# Sequence edits in a minibinder against a DUF1311 domain-containing protein

The target was a DUF1311 domain-containing protein from Paracoccaceae.

Target sequence: MRFSLAICLAVLPALPLQAASCGVDLAAVEARIAELEGRYSLILSDIGCDLPQLDAHQLMCTAAETPGDDLWRMGRLDDLAWVYAVENATGQEVDLINPPRDEAFIAARDACTDAACLCSVLTEHTNASLGGTSPYPQ

Starting binder sequence: QGYYTDAERKRLILEYLLNEYRKENGYDDDDDYEAVLAYIKEVLEEKGNLPYVTIEEEDIEDFLREEGIL

The predicted pose of the binder on its target:
Amino acid sequence: MRFSLAICLAVLPALPLQAASCGVDLAAVEARIAELEGRYSLILSDIGCDLPQLDAHQLMCTAAETPGDDLWRMGRLDDLAWVYAVENATGQEVDLINPPRDEAFIAARDACTDAACLCSVLTEHTNASLGGTSPYPQ
Amino acid sequence: QGYYTDAERKRLILEYLLNEYRKENGYDDDDDYEAVLAYIKEVLEEKGNLPYVTIEEEDIEDFLREEGIL
């Protein structure tokens, strides 16, 4: 294999910008996920990717397979954020195996047919759940 | 991978339940197969249908075998 300075320069600028669906501060999202996963790692998405039936589910599943795409990490953060919000509001531990669900949010998310819709719905729900500790602009 | 397969979901839940059993019954004893199986079955029956995964008795039995609980 030959070394070339031109090859190294050609690779650097293209990769991150094309993969992000929502354009959020991904490092901040990942940091917040890591904080919440300490308690809530068993909380899993209701979206299955074996045979997704909805456009919204397919979009989330495709994002999860796309390196650098922020959309699936936003989905992960929202799953954690909701149960965190429920524990804070009730003062009671949630059922980690059968956690509380926000049916209105799930319906709004599942009605999405494009990434921009998912970006908006996830941002809004996570901001409502985390308040001032959300990584998103308010 | 950002999302879990059905098999991964089952394993995560069963690992959690085995750990809950051990918290209640001690980590220093041999796990009794029939007792662990009965515990996990009872907990899952109490939860009812999980929204993300279906765990059959065979799944629990396979998990316990993989964990060396015979």
């Amino acid at each position: 294999m030959r070394f070339s300075l031109a090859i190294c320069l050609a690779v650097l600028p293209a990769l991150p910008l094309q993969a992000a669906s929502c354009g959020v501060d991904l490092a901040a999202v990942e940091a917040r996920i890591a904080e919440l996963e300490g308690r809530y790692s068993l909380i899993l998405s209701d979206i299955g990717c074996d045979l997704p039936q909805l456009d919204a589910h397919q979009l989330m599943c495709t994002a999860a397979e796309t390196p650098g795409d922020d959309l699936w990490r936003m989905g992960r953060l929202d799953d954690l954020a909701w149960v965190y919000a429920v524990e804070n509001a009730t003062g009671q531990e949630v059922d980690l195996i059968n956690p509380p669900r926000d049916e209105a949010f799930i319906a709004a998310r599942d009605a999405c047919t494009d990434a921009a819709c998912l970006c908006s719905v996830l941002t809004e729900h996570t901001n409502a759940s985390l308040g001032g500790t959300s990584p998103y602009p308010q | 991978q950002g999302y879990y397969t059905d098999a991964e979901r089952k394993r995560l839940i069963l690992e959690y339940l085995l750990n809950e059993y051990r918290k209640e019954n001690g980590y220093d004893d041999d796990d009794d197969y029939e007792a662990v199986l009965a515990y996990i079955k009872e907990v899952l029956e109490e939860k009812g249908n999980l929204p993300y995964v279906t765990i059959e008795e065979e799944d629990i039995e396979d998990f316990l075998r993989e964990e060396g609980i015979l």

All structures and binding outcomes described here were computed, and none was measured.

## Q1N/Y3W/Y52K

The Q1N/Y3W/Y52K variant was predicted to bind worse than the starting design, which remained the incumbent. Binder Tyr3 had rested against target Ser45, Ile47, Cys49, Met60, Cys61 and Ala64, and binder Tyr52 against target Ser45 and Asp46. Binder Gln1 had no stable partner. The variant could not be placed reliably, so disruption at either loop tyrosine was only a possible cause.

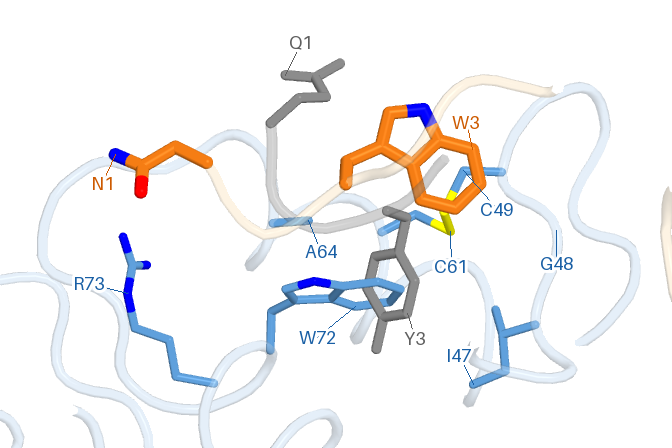
Y3W and Q1N, with old side chains in gray, new ones in orange and target residues, including Ile47, Cys49 and Trp72, in blue. Here and below, any dashes link polar atoms that lie close in one sampled model; some don't hold up in repeat predictions, and the text doesn't count them.

## Y16L/L50S

Predicted binding was far weaker with Y16L/L50S, which was discarded. Tyr16, in the binder's first helix, had covered target Leu42, Leu96 and Ile97, while binder loop residue Leu50 met target Ile97 and Asn98. No dependable complex emerged. Shrinking both side chains may have uncovered this largely hydrophobic patch.

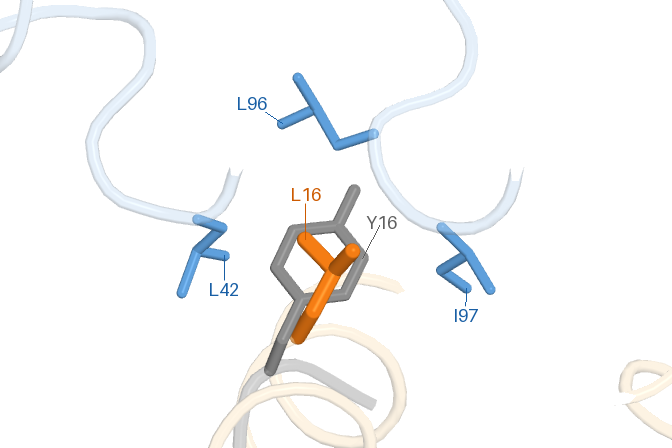
Y16L beside target Leu42, Leu96 and Ile97.

## Q1E

Q1E was predicted to bind more tightly and became the incumbent. Where the binder's N-terminal glutamine had made no lasting contact, glutamate lay against target Trp72 and formed a salt bridge with Arg73. This charge pairing plausibly helped, as may the loss of a close approach between the like charges of binder Asp6 and target Asp50.

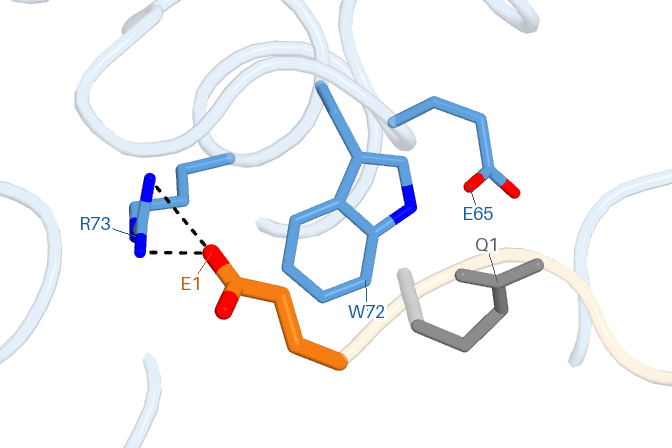
Q1E with target Glu65, Trp72 and Arg73.

## L37F/K47H

L37F/K47H left predicted binding about the same and was not kept. In the binder's second helix, neither residue at position 37 engaged the target. His47 replaced the lysine's salt bridge to target Asp95 with a hydrogen bond and stayed against target Ile97, suggesting a roughly even exchange.

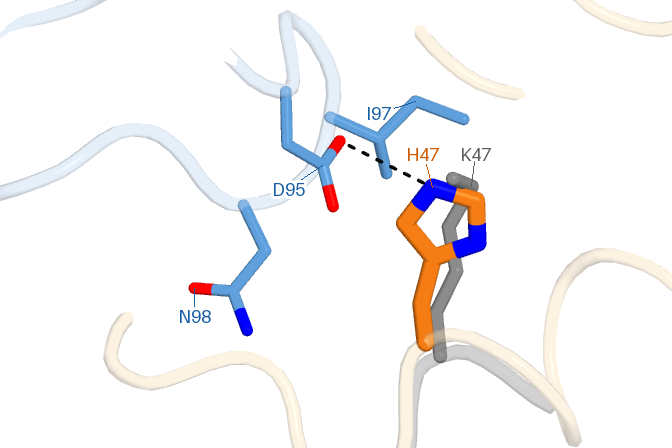
K47H near target Asp95, Ile97 and Asn98.

## D6E/N49E/P51Q

D6E/N49E/P51Q ranked higher, and all three edits were carried forward. Binder loop residue Pro51 had simply leaned on target Asn98, whereas Gln51 hydrogen-bonded to target Asn98, Arg101 and the backbone of Pro99. Binder position 6 still lacked a steady partner, and position 49 still only grazed Asn98. Glutamine's amide, which both donates and accepts hydrogen bonds, offered a likely explanation, although its effect was not isolated.

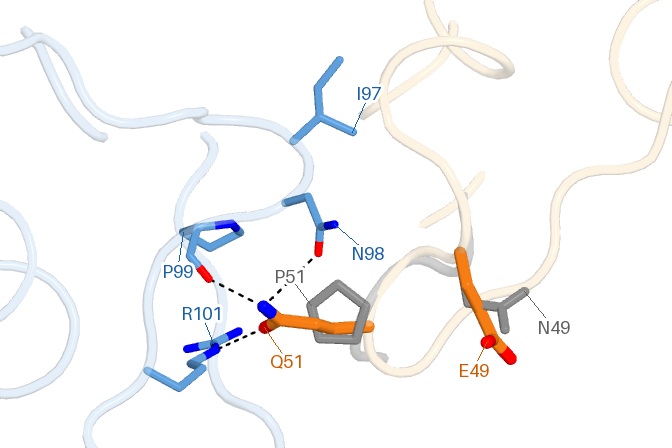
P51Q and N49E with target Asn98, Pro99 and Arg101.

## L12E

L12E ranked about level with the incumbent and was not adopted. In the binder's first helix, leucine's contact with target Leu44 gave way to glutamate touching target Ile43 and hydrogen-bonding to its backbone. Contacts near the binder's N-terminus also shifted, and the gains may have offset the losses.

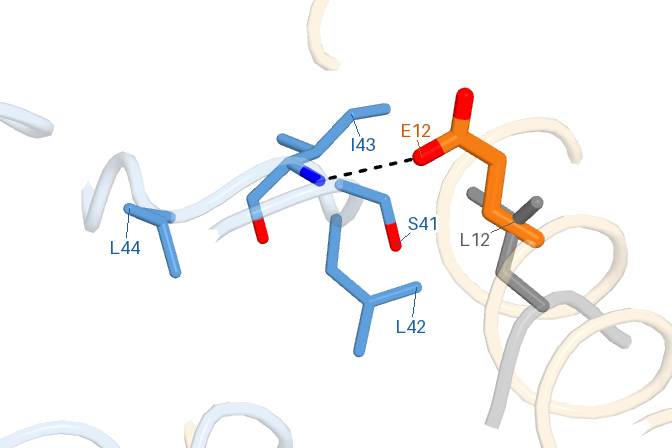
L12E alongside target Ser41, Leu42, Ile43 and Leu44.

## E1Q

The reversion E1Q made little difference to predicted binding, so Glu1 stayed. Binder Gln1 kept the contact with target Trp72 but lost the salt bridge to Arg73. That bridge therefore appeared dispensable in this incumbent, despite the earlier gain from Q1E.

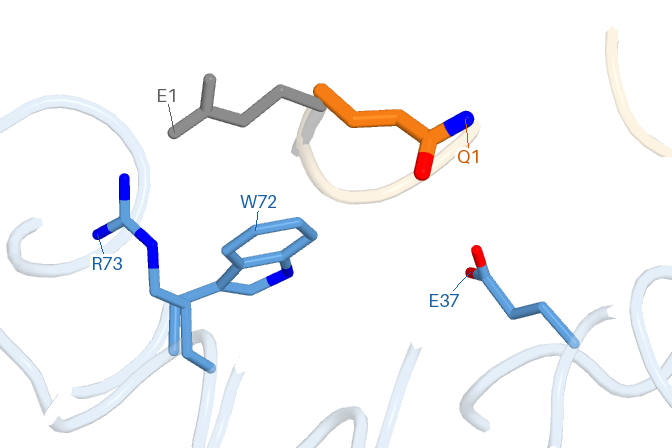
E1Q with target Glu37, Trp72 and Arg73.

## Y3H/I13H/Q51H

Y3H/I13H/Q51H was predicted to bind far worse and was rejected. In the incumbent, binder Tyr3 occupied the target surface around Cys49, Met60 and Trp72, binder Ile13 met target Ile97, and binder Gln51 bonded to the target loop around Asn98. Histidine may have suited these roles poorly, but without a credible pose the loss could not be localized.

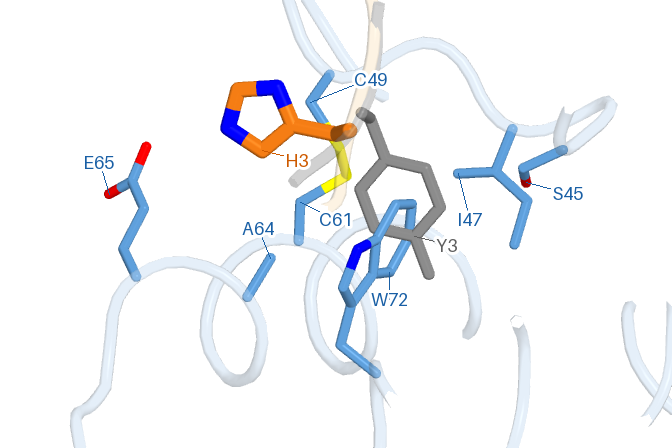
Y3H among target residues including Ile47, Cys49, Ala64 and Trp72.

## K47L

The predicted effect of K47L was negative, and the incumbent stood. Leucine preserved the contact with target Ile97 and gained a backbone hydrogen bond to Asn98, but gave up the salt bridge to Asp95. Binder Leu50 also left Ile97. Since histidine had been tolerated, position 47 seemed to need a polar partner for Asp95, though not necessarily a charged one.

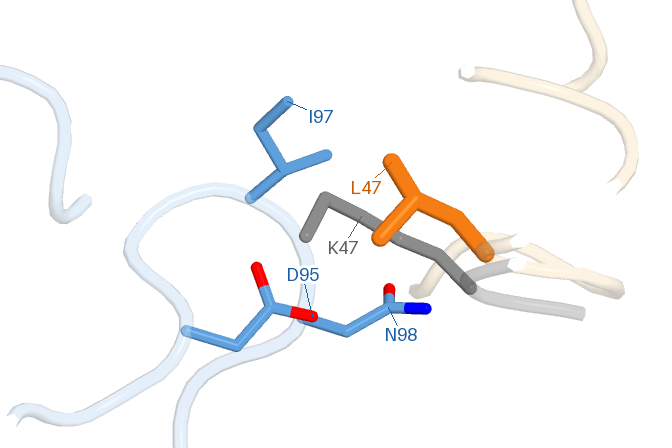
K47L beside target Asp95, Ile97 and Asn98.

## E1Q/K47Y/E49N

E1Q/K47Y/E49N ranked far lower and was dropped. The edits removed the binder's charged partners for target Arg73 and Asp95, and the resulting pose was uncertain. E1Q alone had been neutral and binder Glu49 had scarcely reached target Asn98, so suspicion fell, without proof, on the bulky tyrosine at position 47.

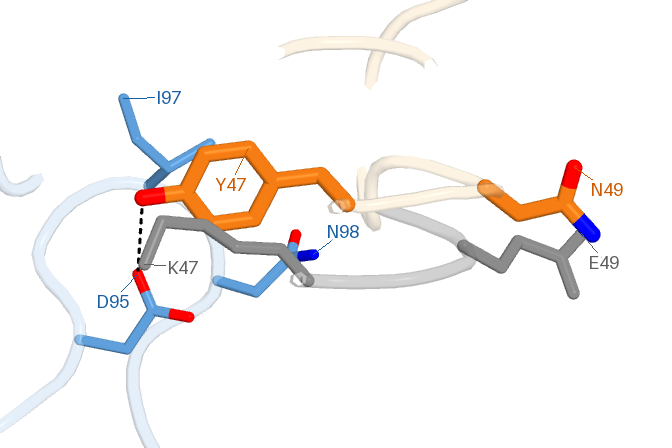
K47Y and E49N near target Asp95, Ile97 and Asn98.

## E8G/K47H

Predicted binding was stronger with E8G/K47H, which became the incumbent. Binder His47 again traded the salt bridge for a hydrogen bond to target Asp95 while staying on Ile97. Position 8, in the first helix, had no stable target contact before or after. Elsewhere, binder Tyr3 left target Ile47, reached Leu44 and Arg76, and hydrogen-bonded to Asp79, while binder Glu1 disengaged. K47H had been neutral alongside L37F, so the gain may have depended on glycine or on the intervening edits.

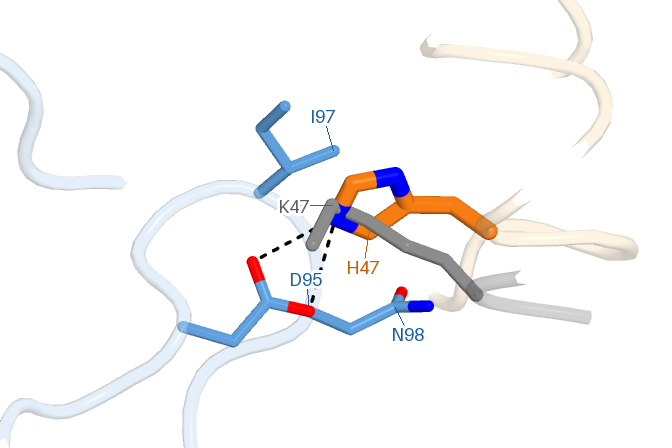
K47H with target Asp95, Ile97 and Asn98.

## E49N/Q51P

E49N/Q51P was predicted to bind much more weakly and was set aside. Binder Pro51 still touched target Arg101 but lost glutamine's hydrogen bonds to Asn98 and Pro99, consistent with proline having no hydrogen-bond donor. Binder Asn49 gained a backbone hydrogen bond to Asn98, which apparently did not compensate. Binder Tyr3 also lost target Ser45, Trp72 and Arg76.

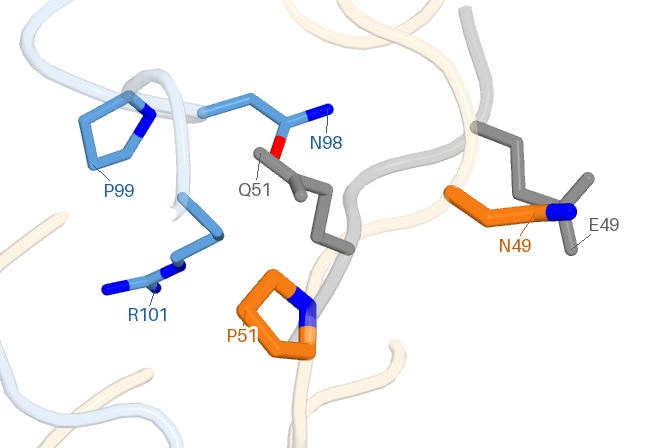
Q51P and E49N beside target Asn98, Pro99 and Arg101.

## T5K/Q51H

T5K/Q51H had a strongly negative predicted effect and was not retained. Binder loop residue Thr5 had rested on target Asp50, whereas lysine only brushed Asp50 and Glu65. Binder His51 kept none of glutamine's contacts with target Asn98, Pro99 and Arg101, suggesting that polarity alone was insufficient there. Either edit could have contributed.

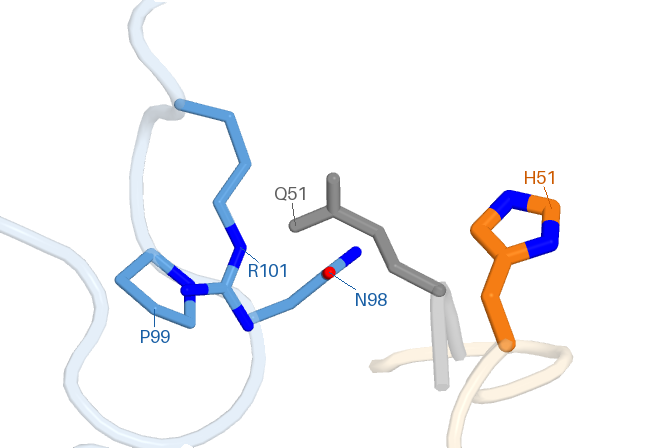
Q51H near target Asn98, Pro99 and Arg101.

## E1Q/E6D/Q51P

Restoring three starting residues with E1Q/E6D/Q51P made predicted binding far weaker, and the incumbent was kept. Binder Gln1 only skimmed target Trp72 and Arg73. Binder Asp6 retained a backbone hydrogen bond to target Asp50 but brought the negative charges close, while binder Pro51 lost glutamine's hydrogen bonds. Repulsion and a looser loop were both plausible causes.

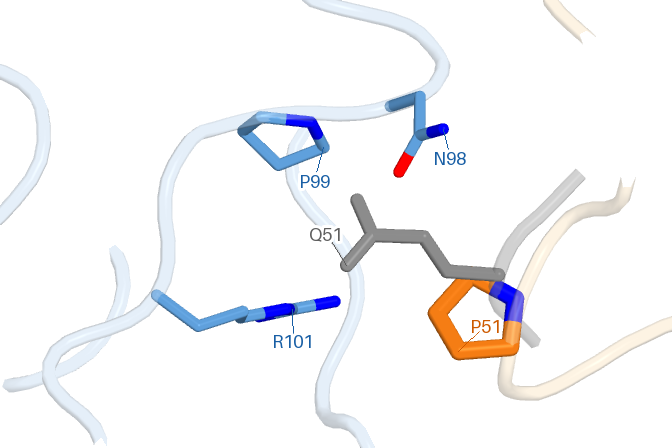
Q51P with target Asn98, Pro99 and Arg101.

## L12A/H47K/Q51P

L12A/H47K/Q51P ranked far lower and was discarded. Binder Ala12 no longer reached target Leu44, and binder Lys47 recovered the salt bridge to target Asp95. Binder Pro51 lay against target Asn98 without hydrogen bonding. The restored charge pair seemed unable to offset the other changes.

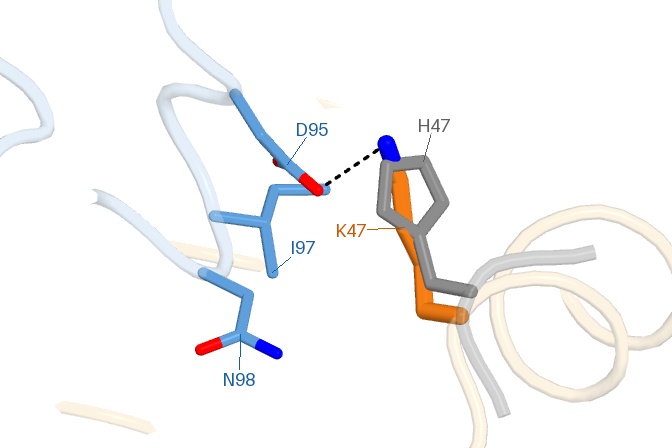
H47K beside target Asp95, Ile97 and Asn98.

## D31L/H47K/Q51P

D31L/H47K/Q51P was predicted to bind far worse, leaving the incumbent in place. Binder loop position 31 stayed out of the interface, Lys47 again paired with target Asp95, and Pro51 made only glancing contact with target Asn98. As in the preceding three variants, binder Tyr3 lost its hydrogen bond to target Asp79. Q51P was common to four large losses, which implicated it, although it was never tested alone.

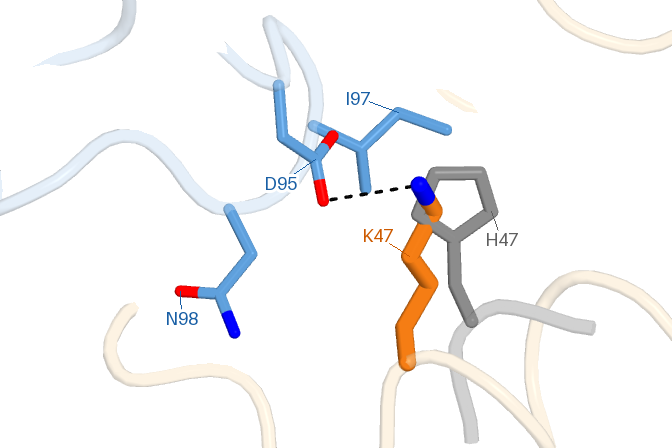
H47K near target Asp95, Ile97 and Asn98.

## E6Y/E49A/Q51N

Predicted binding was much weaker for E6Y/E49A/Q51N, which was rejected. Binder Glu6 had made a backbone hydrogen bond to target Asp50, and binder Glu49 had been peripheral. Asparagine may have been too short to reproduce the reach of binder Gln51 to target Pro99 and Arg101, but no reliable pose was available to distinguish this from the other edits' effects.

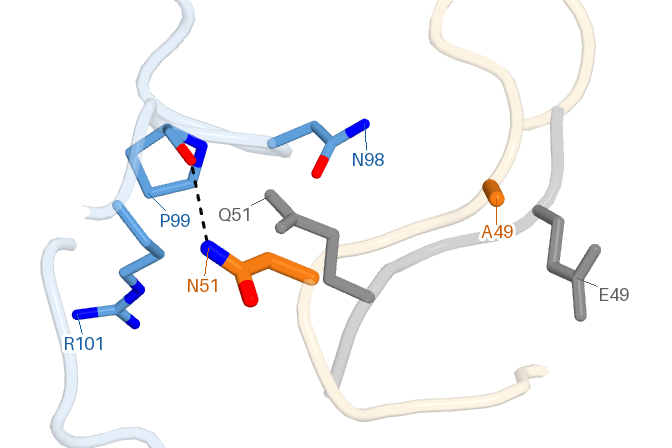
Q51N and E49A with target Asn98, Pro99 and Arg101.

## Q1E/D6E/E8G/K47H/N49E/P51Q

The best design carried Q1E/D6E/E8G/K47H/N49E/P51Q. It was predicted to bind far better than the starting design, and its interface was modelled with confidence.

Final binder sequence: EGYYTEAGRKRLILEYLLNEYRKENGYDDDDDYEAVLAYIKEVLEEHGELQYVTIEEEDIEDFLREEGIL

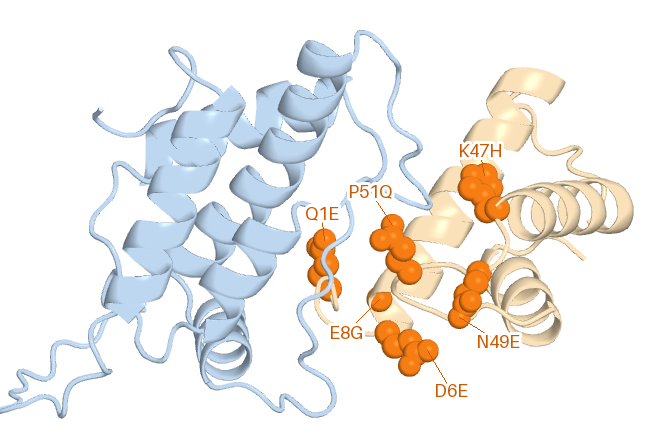
The final complex, with the target in pale blue, the binder in pale orange and side chains that differ from the start as orange spheres.

The predictions favored aromatic and hydrophobic side chains across much of the interface. Binder Tyr3 lay against target Trp72 and hydrogen-bonded to Arg76 and Asp79, while the unedited binder Tyr4 covered target Ile47, Cys49, Met60 and Ala64. Binder Leu12, Ile13, Tyr16, Leu17 and Leu50 together covered target Leu42, Leu44 and Ile97, although position 12 tolerated glutamate. Binder Arg9, also unedited, bonded to the target backbone at Ser45 and Ile47, and binder Tyr52 bonded to target Arg101.

Among the edited binder positions, the predictions favored glutamine at 51 for the target loop from Asn98 to Arg101, histidine or lysine at 47 for target Asp95, and tentatively glutamate over aspartate at 6. Charge at position 1 appeared optional in later designs. They disfavored leucine at 47 and, on the evidence of combined edits only, tyrosine at 47, proline, histidine or asparagine at 51, and the replacements tried for Tyr3, Ile13, Tyr16, Leu50 and Tyr52.